Designing a minibinder against profilin

The target is profilin from Plakobranchidae.

Target sequence: MSSWDTYVDNLEKGLGQCKYVAILGKSGDSPLSIWAESPDKSSLNPSHAELLSVAASVMKEDNSLMGTGLQLGGVKFACIRSEPGVLICQGKYENKDYSLVFASTGNCLLIGFNPQAEVKTTKVREAVEVMKNYLKEAGY

Starting binder sequence: SPLSPEAEKELNPEAFMLMMQMMAANNEGDKKKVKKLMKELEELYKDHPDLLRKALKKLMAMFSQ

Computed backbone of the complex, before any changes:
């Protein structure tokens, strides 16, 4: 288990805020890559190509996703709030309780997801942002 | 591994989990649990006071936002 796998585990097992987590990043001039991902993908199952494509779009921060939404793991999401380094999404149609949050430090992107209605989007955001701030303080 | 040797000196997943648990306990108003978790963080870094100081800085950054 890599160090990044342990951080995914931490975000999943904190207070149950995230049921799917992914950490993507780049080092220097390298392309964006997947550093770690939830081993249990029963709640959300994106392909690696899909993860890389969505992450690239999110990290542009150009507001296009606010108009188009995004799809991840076969689920359509509306992007309901965009702030510097944070994008908050909600599932569409029958998946309205699905919370999806992206937080970036410029060199890495954290993805947290929870399908459960009792877990509010603000709790998913809190968990993902805690990890983002921890990484940013360490120079990521 | 994407972690650099410099980052590995400052990033500790056990410390991160303790910090998340402290945030949860603090949000619940459980001061006794926060104090217990702080002692566990201090024990994790008992032989490395410079790393403890850096960990406390990260903890403050995590809570300040």

All structures and outcomes here are computed, with each change judged from a predicted interface rather than measured.

1. What do p.Leu3Ala, in the binder's opening loop, and p.Pro13Gln, in its first helix, do? The starting design has no reliable placement on the target, so neither old residue has known partners. Result: The variant underperforms in silico. Its placement is also uncertain, leaving no contacts to explain why.

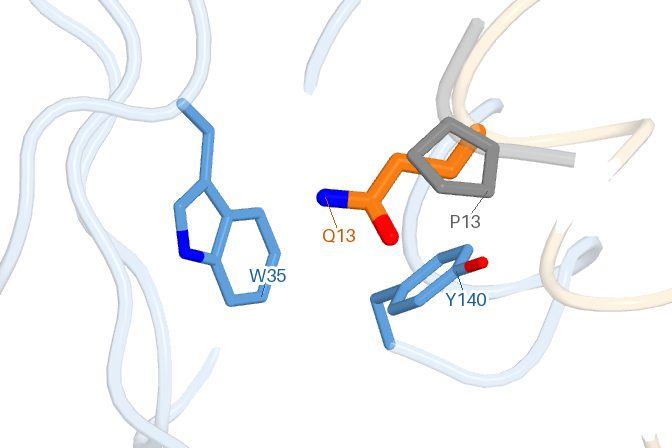
Binder p.Pro13Gln near target Trp35 and Tyr140, with the old binder laid onto the new pose, the old side chain gray, the new one orange and target residues blue. Throughout, dashed lines are the polar contacts of just the one model drawn; the discussion ignores those that don't recur across predictions.

2. How does the binder fare with p.Pro2Val in the same loop and p.Ala7Val in helix 1, neither at a known contact? Result: It underperforms the baseline, still the starting design, in silico. With no dependable pose, the cause is unclear.

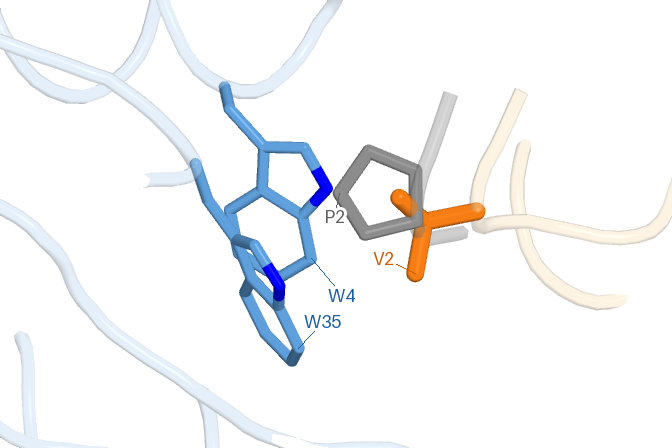
Binder p.Pro2Val with target Trp4 and Trp35.

3. What about p.Met20Ser in helix 1 with p.Lys58His in helix 3, whose original partners are also unknown? Result: In silico, the pair underperforms. The binder remains unsettled, and neither replacement can be singled out.

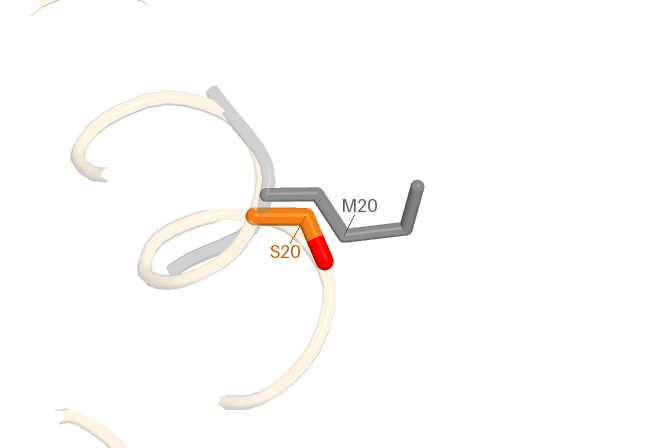
Binder p.Met20Ser, with the old binder laid onto the new pose and no target residue close enough to draw.

4. Does p.Lys57Phe, exchanging a charge with no known partner for an aromatic ring in helix 3, make a difference? Result: The variant is about level with the baseline in silico. It finds no clear pose and is not kept.

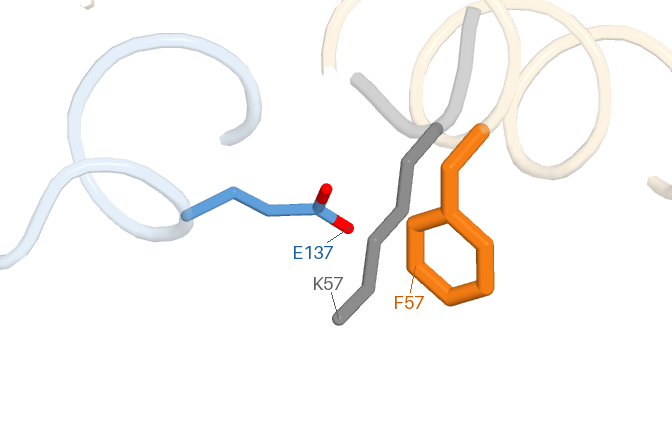
Binder p.Lys57Phe with target Glu137.

5. What follows from p.Met17Phe and p.Asn27Asp, at two helix 1 positions without established contacts? Result: This variant outperforms in silico and becomes the baseline. A defined pose appears: binder Phe17 rests against target Asn10 and Lys13, while binder Asp27 forms a salt bridge with target Lys123, despite the nearby negative charge of target Glu126. Added packing, charge pairing or both may anchor the helix.

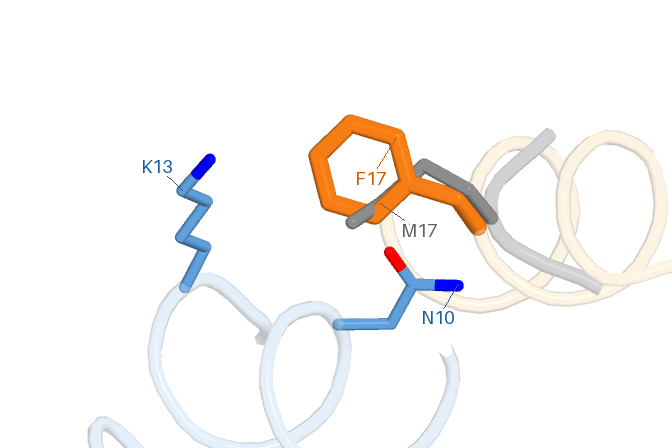
Binder p.Met17Phe with target Asn10 and Lys13.

6. What is the effect of p.Pro13Asp? In helix 1, binder Pro13 lies against target Thr6 and Tyr7 and has a backbone hydrogen bond with target Asn10. Result: The variant outperforms by a wide margin in silico and is carried forward. The pose shifts, and binder Asp13 hydrogen bonds to target Tyr7 and Tyr134, packing against the former and making a backbone hydrogen bond with the latter. Binder Lys9 gains hydrogen bonds to target Ser3 and Tyr7, while the binder's opening loop releases target Trp4 and Tyr140. A short carboxylate probably suits the tyrosine hydroxyls, linking the target's two terminal helices. The earlier glutamine here came with another replacement and no settled pose, so it is not a direct comparison.

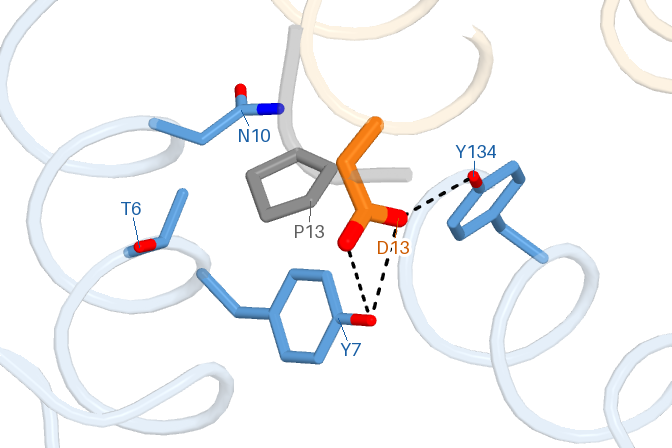
Binder p.Pro13Asp with target Thr6, Tyr7, Asn10 and Tyr134.

7. Do p.Asn26Lys in helix 1 and p.Lys33Glu in helix 2 matter, given that neither old residue consistently touches the target? Result: Performance in silico is essentially unchanged, and the baseline stays. Binder Ala24 now meets target Gly14, but neither new side chain finds a partner, which may explain the indifference.

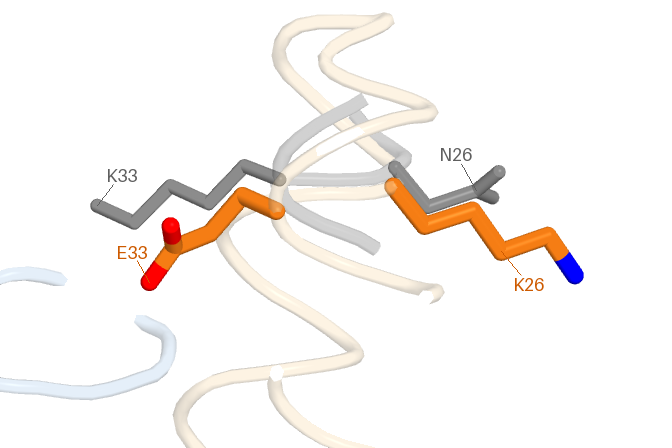
Binder p.Asn26Lys and p.Lys33Glu, with no target residue close enough to draw.

8. What happens with p.Lys9Arg in helix 1, where the lysine hydrogen bonds to target Ser3 and Tyr7? Result: The variant underperforms sharply in silico. Binder Arg9 keeps only the bond to Ser3. Binder Met20 loses its backbone bond to target Leu15, and binder Leu59 and Met62 leave target Tyr134, although binder Lys58 gains a salt bridge to target Glu137. The charge is conserved, so arginine's broader tip probably fits this site poorly.

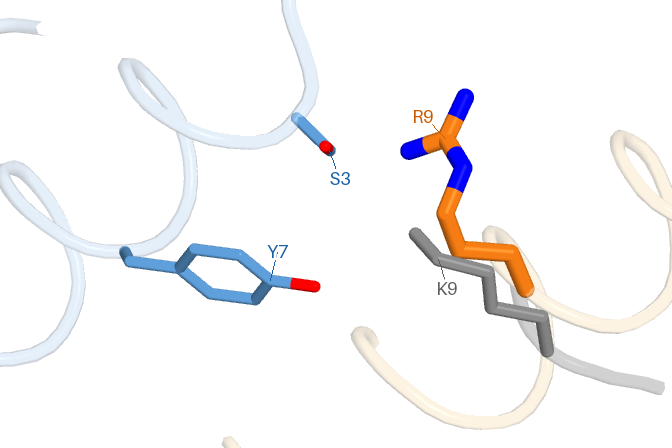
Binder p.Lys9Arg with target Ser3 and Tyr7.

9. How do p.His48Gln, in a loop, and p.Asp50Ala, in helix 3, fare at positions with no lasting target contact? Result: Together they underperform in silico. Neither new residue engages the target, yet binder Met20 trades packing on target Leu15 for Val130, and binder Leu59 and Met62 lose target Tyr134. The salt bridge from binder Lys58 to target Glu137 appears again. An indirect effect on helix 3's position is possible.

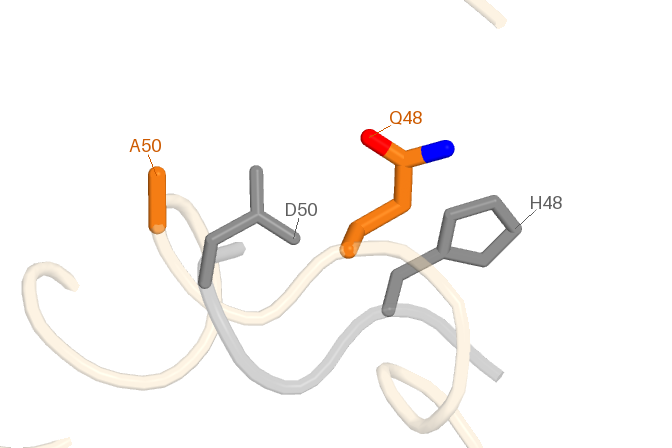
Binder p.His48Gln and p.Asp50Ala, with no target residue close enough to draw.

10. What if p.Lys9Arg is combined with p.Glu28Gln, also in helix 1? Binder Lys9 bonds to target Ser3 and Tyr7, while binder Glu28 only grazes target Gln17. Result: The combination underperforms heavily in silico, and the pose becomes uncertain. Arginine alone was already costly, so the glutamine's share is unknown.

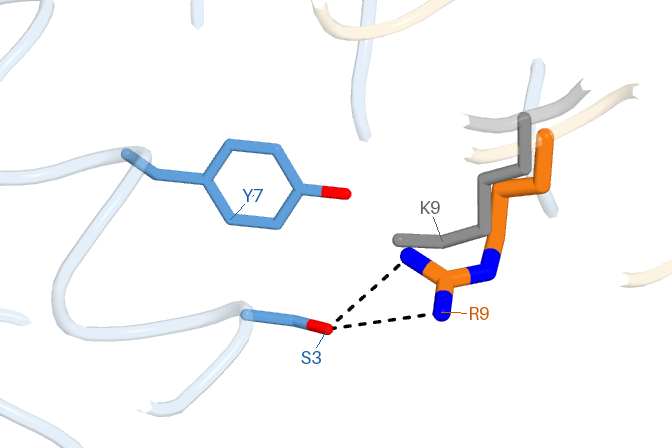
Binder p.Lys9Arg with target Ser3 and Tyr7.

11. What does p.Phe17Thr do in helix 1, where the ring covers target Asp9, Asn10 and Lys13? Result: Threonine underperforms in silico. It hydrogen bonds to target Asn10 but gives up the packing. This surface, though polar, seems to favor a larger side chain lying across it, and threonine is also less suited to helices.

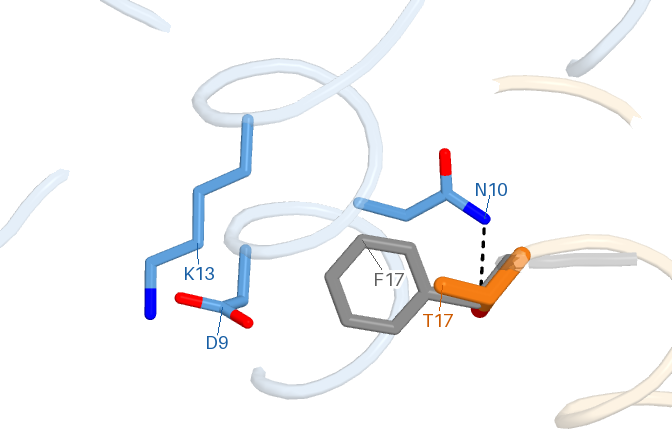
Binder p.Phe17Thr with target Asp9, Asn10 and Lys13.

12. And p.Phe17Met together with p.Ala61Arg? Binder Phe17 covers the same patch, while binder Ala61, in helix 3, has no regular partner. Result: The pair outperforms in silico and forms the next baseline. The restored Met17 packs against target Asp9 and Asn10, without Lys13. Binder Arg61 makes a salt bridge to target Glu137, against which binder Lys58 now rests. The charge pair plausibly secures helix 3, but its effect cannot be separated from methionine's.

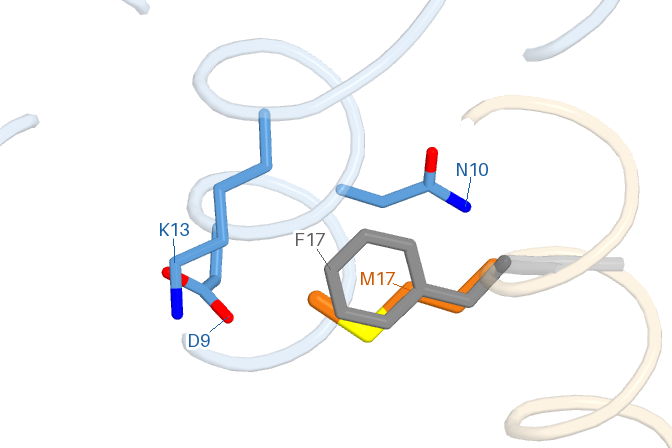
Binder p.Phe17Met with target Asp9, Asn10 and Lys13.

13. How does this baseline respond to p.Lys9Arg with p.Met17Phe? In helix 1, Lys9 bonds to target Ser3 and Tyr7, and Met17 lies on target Asp9 and Asn10. Result: The variant underperforms in silico. Binder Phe17 reaches target Lys13 again, but binder Arg9 holds no stable contact. Losing lysine's hydrogen bonds is the likelier cause, given arginine's earlier effect alone.

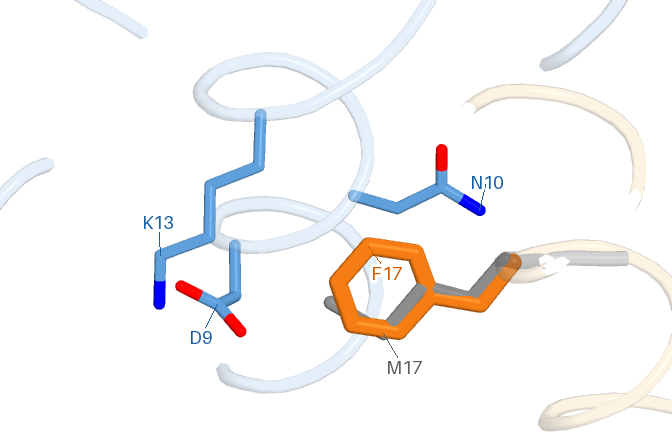
Binder p.Met17Phe with target Asp9, Asn10 and Lys13.

14. What comes of p.Lys9His with p.Arg61Gln, replacing the helix 1 partner of target Ser3 and Tyr7 and the helix 3 salt bridge to target Glu137? Result: In silico, this variant underperforms. Binder His9 bonds only to Tyr7, and binder Gln61 loses touch with the target. Histidine's shorter reach, the missing charge at position 61 or both could be responsible.

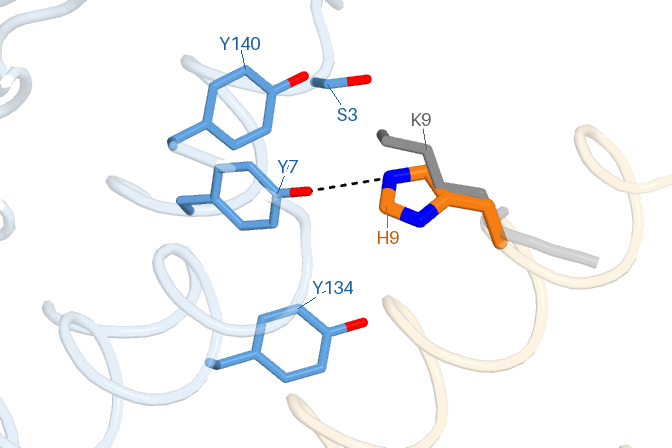
Binder p.Lys9His with target Ser3, Tyr7, Tyr134 and Tyr140.

15. What does p.Phe16Met do in helix 1, where the ring sits against target Val130, Met131 and Tyr134? Result: Methionine underperforms by a large margin in silico. It retains Val130 and Tyr134 and adds a backbone hydrogen bond to target Asn10, but loses Met131. Neighboring contacts rearrange, with binder Met20 no longer packing on target Leu15 and binder Leu59 leaving target Tyr134. A broad, rigid ring probably fills this hydrophobic patch better than a flexible chain.

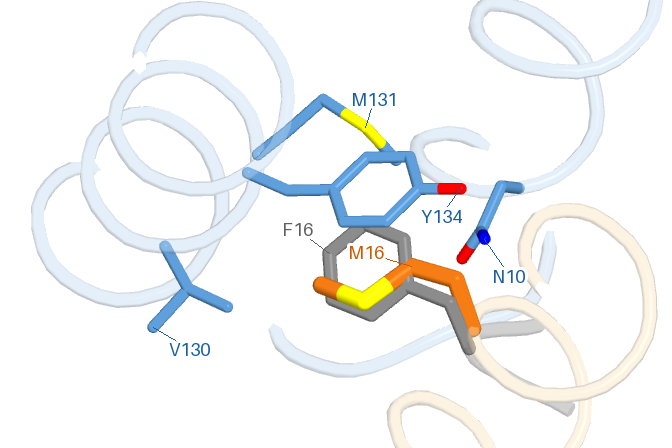
Binder p.Phe16Met with target Asn10, Val130, Met131 and Tyr134.

16. What is the effect of p.Met20Leu in helix 1? The methionine nestles against target Asn10, Leu15 and Ala127, and its backbone hydrogen bonds to that of Leu15. Result: The variant underperforms severely in silico and has no reliable pose. Both residues are hydrophobic, so shape is the likely issue: branched leucine may not fit where slender methionine does.

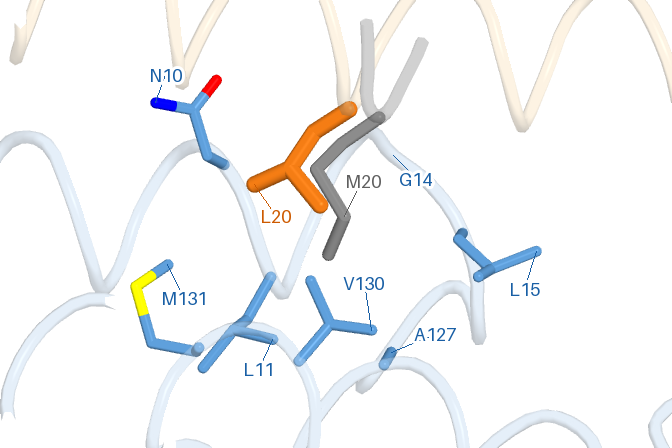
Binder p.Met20Leu with target Asn10, Leu15, Ala127 and neighboring residues.

The best design is variant 12, which carries p.Pro13Asp, p.Asn27Asp and p.Ala61Arg, with position 17 back to methionine. It far outperforms the start in silico and has a confidently predicted interface.

Final binder sequence: SPLSPEAEKELNDEAFMLMMQMMAANDEGDKKKVKKLMKELEELYKDHPDLLRKALKKLMRMFSQ

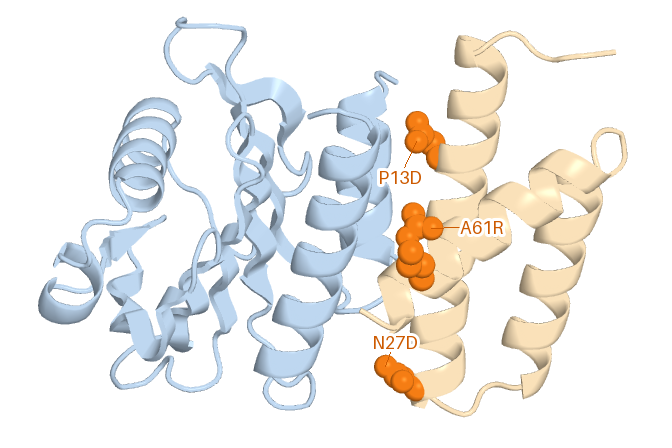
The final complex, with the target pale blue, the binder pale orange and side chains that differ from the start as orange spheres.

What does this profilin want from a binder? The predictions favor a helix lying across its two terminal helices. At the polar end, they favor binder Lys9 for target Ser3 and Tyr7, and a short hydrogen bond acceptor, Asp13, for target Tyr7 and Tyr134. In the middle, they favor aromatic Phe16 against target Val130, Met131 and Tyr134, unbranched Met20 beside target Leu15 and Ala127, and a sizeable nonpolar residue at position 17 over target Asp9 and Asn10.

Binder helix 3 adds hydrophobic cover, with Leu59 and Met62 on target Tyr134 and Phe63 on target Val130. Complementary charges flank the interface, binder Asp27 facing target Lys123 and binder Arg61 facing target Glu137, though neither was tested alone. The predictions argue against binder Arg9, Met16, Thr17 and Leu20, and against assuming that similar side chains are interchangeable or that positions away from the interface are free to change.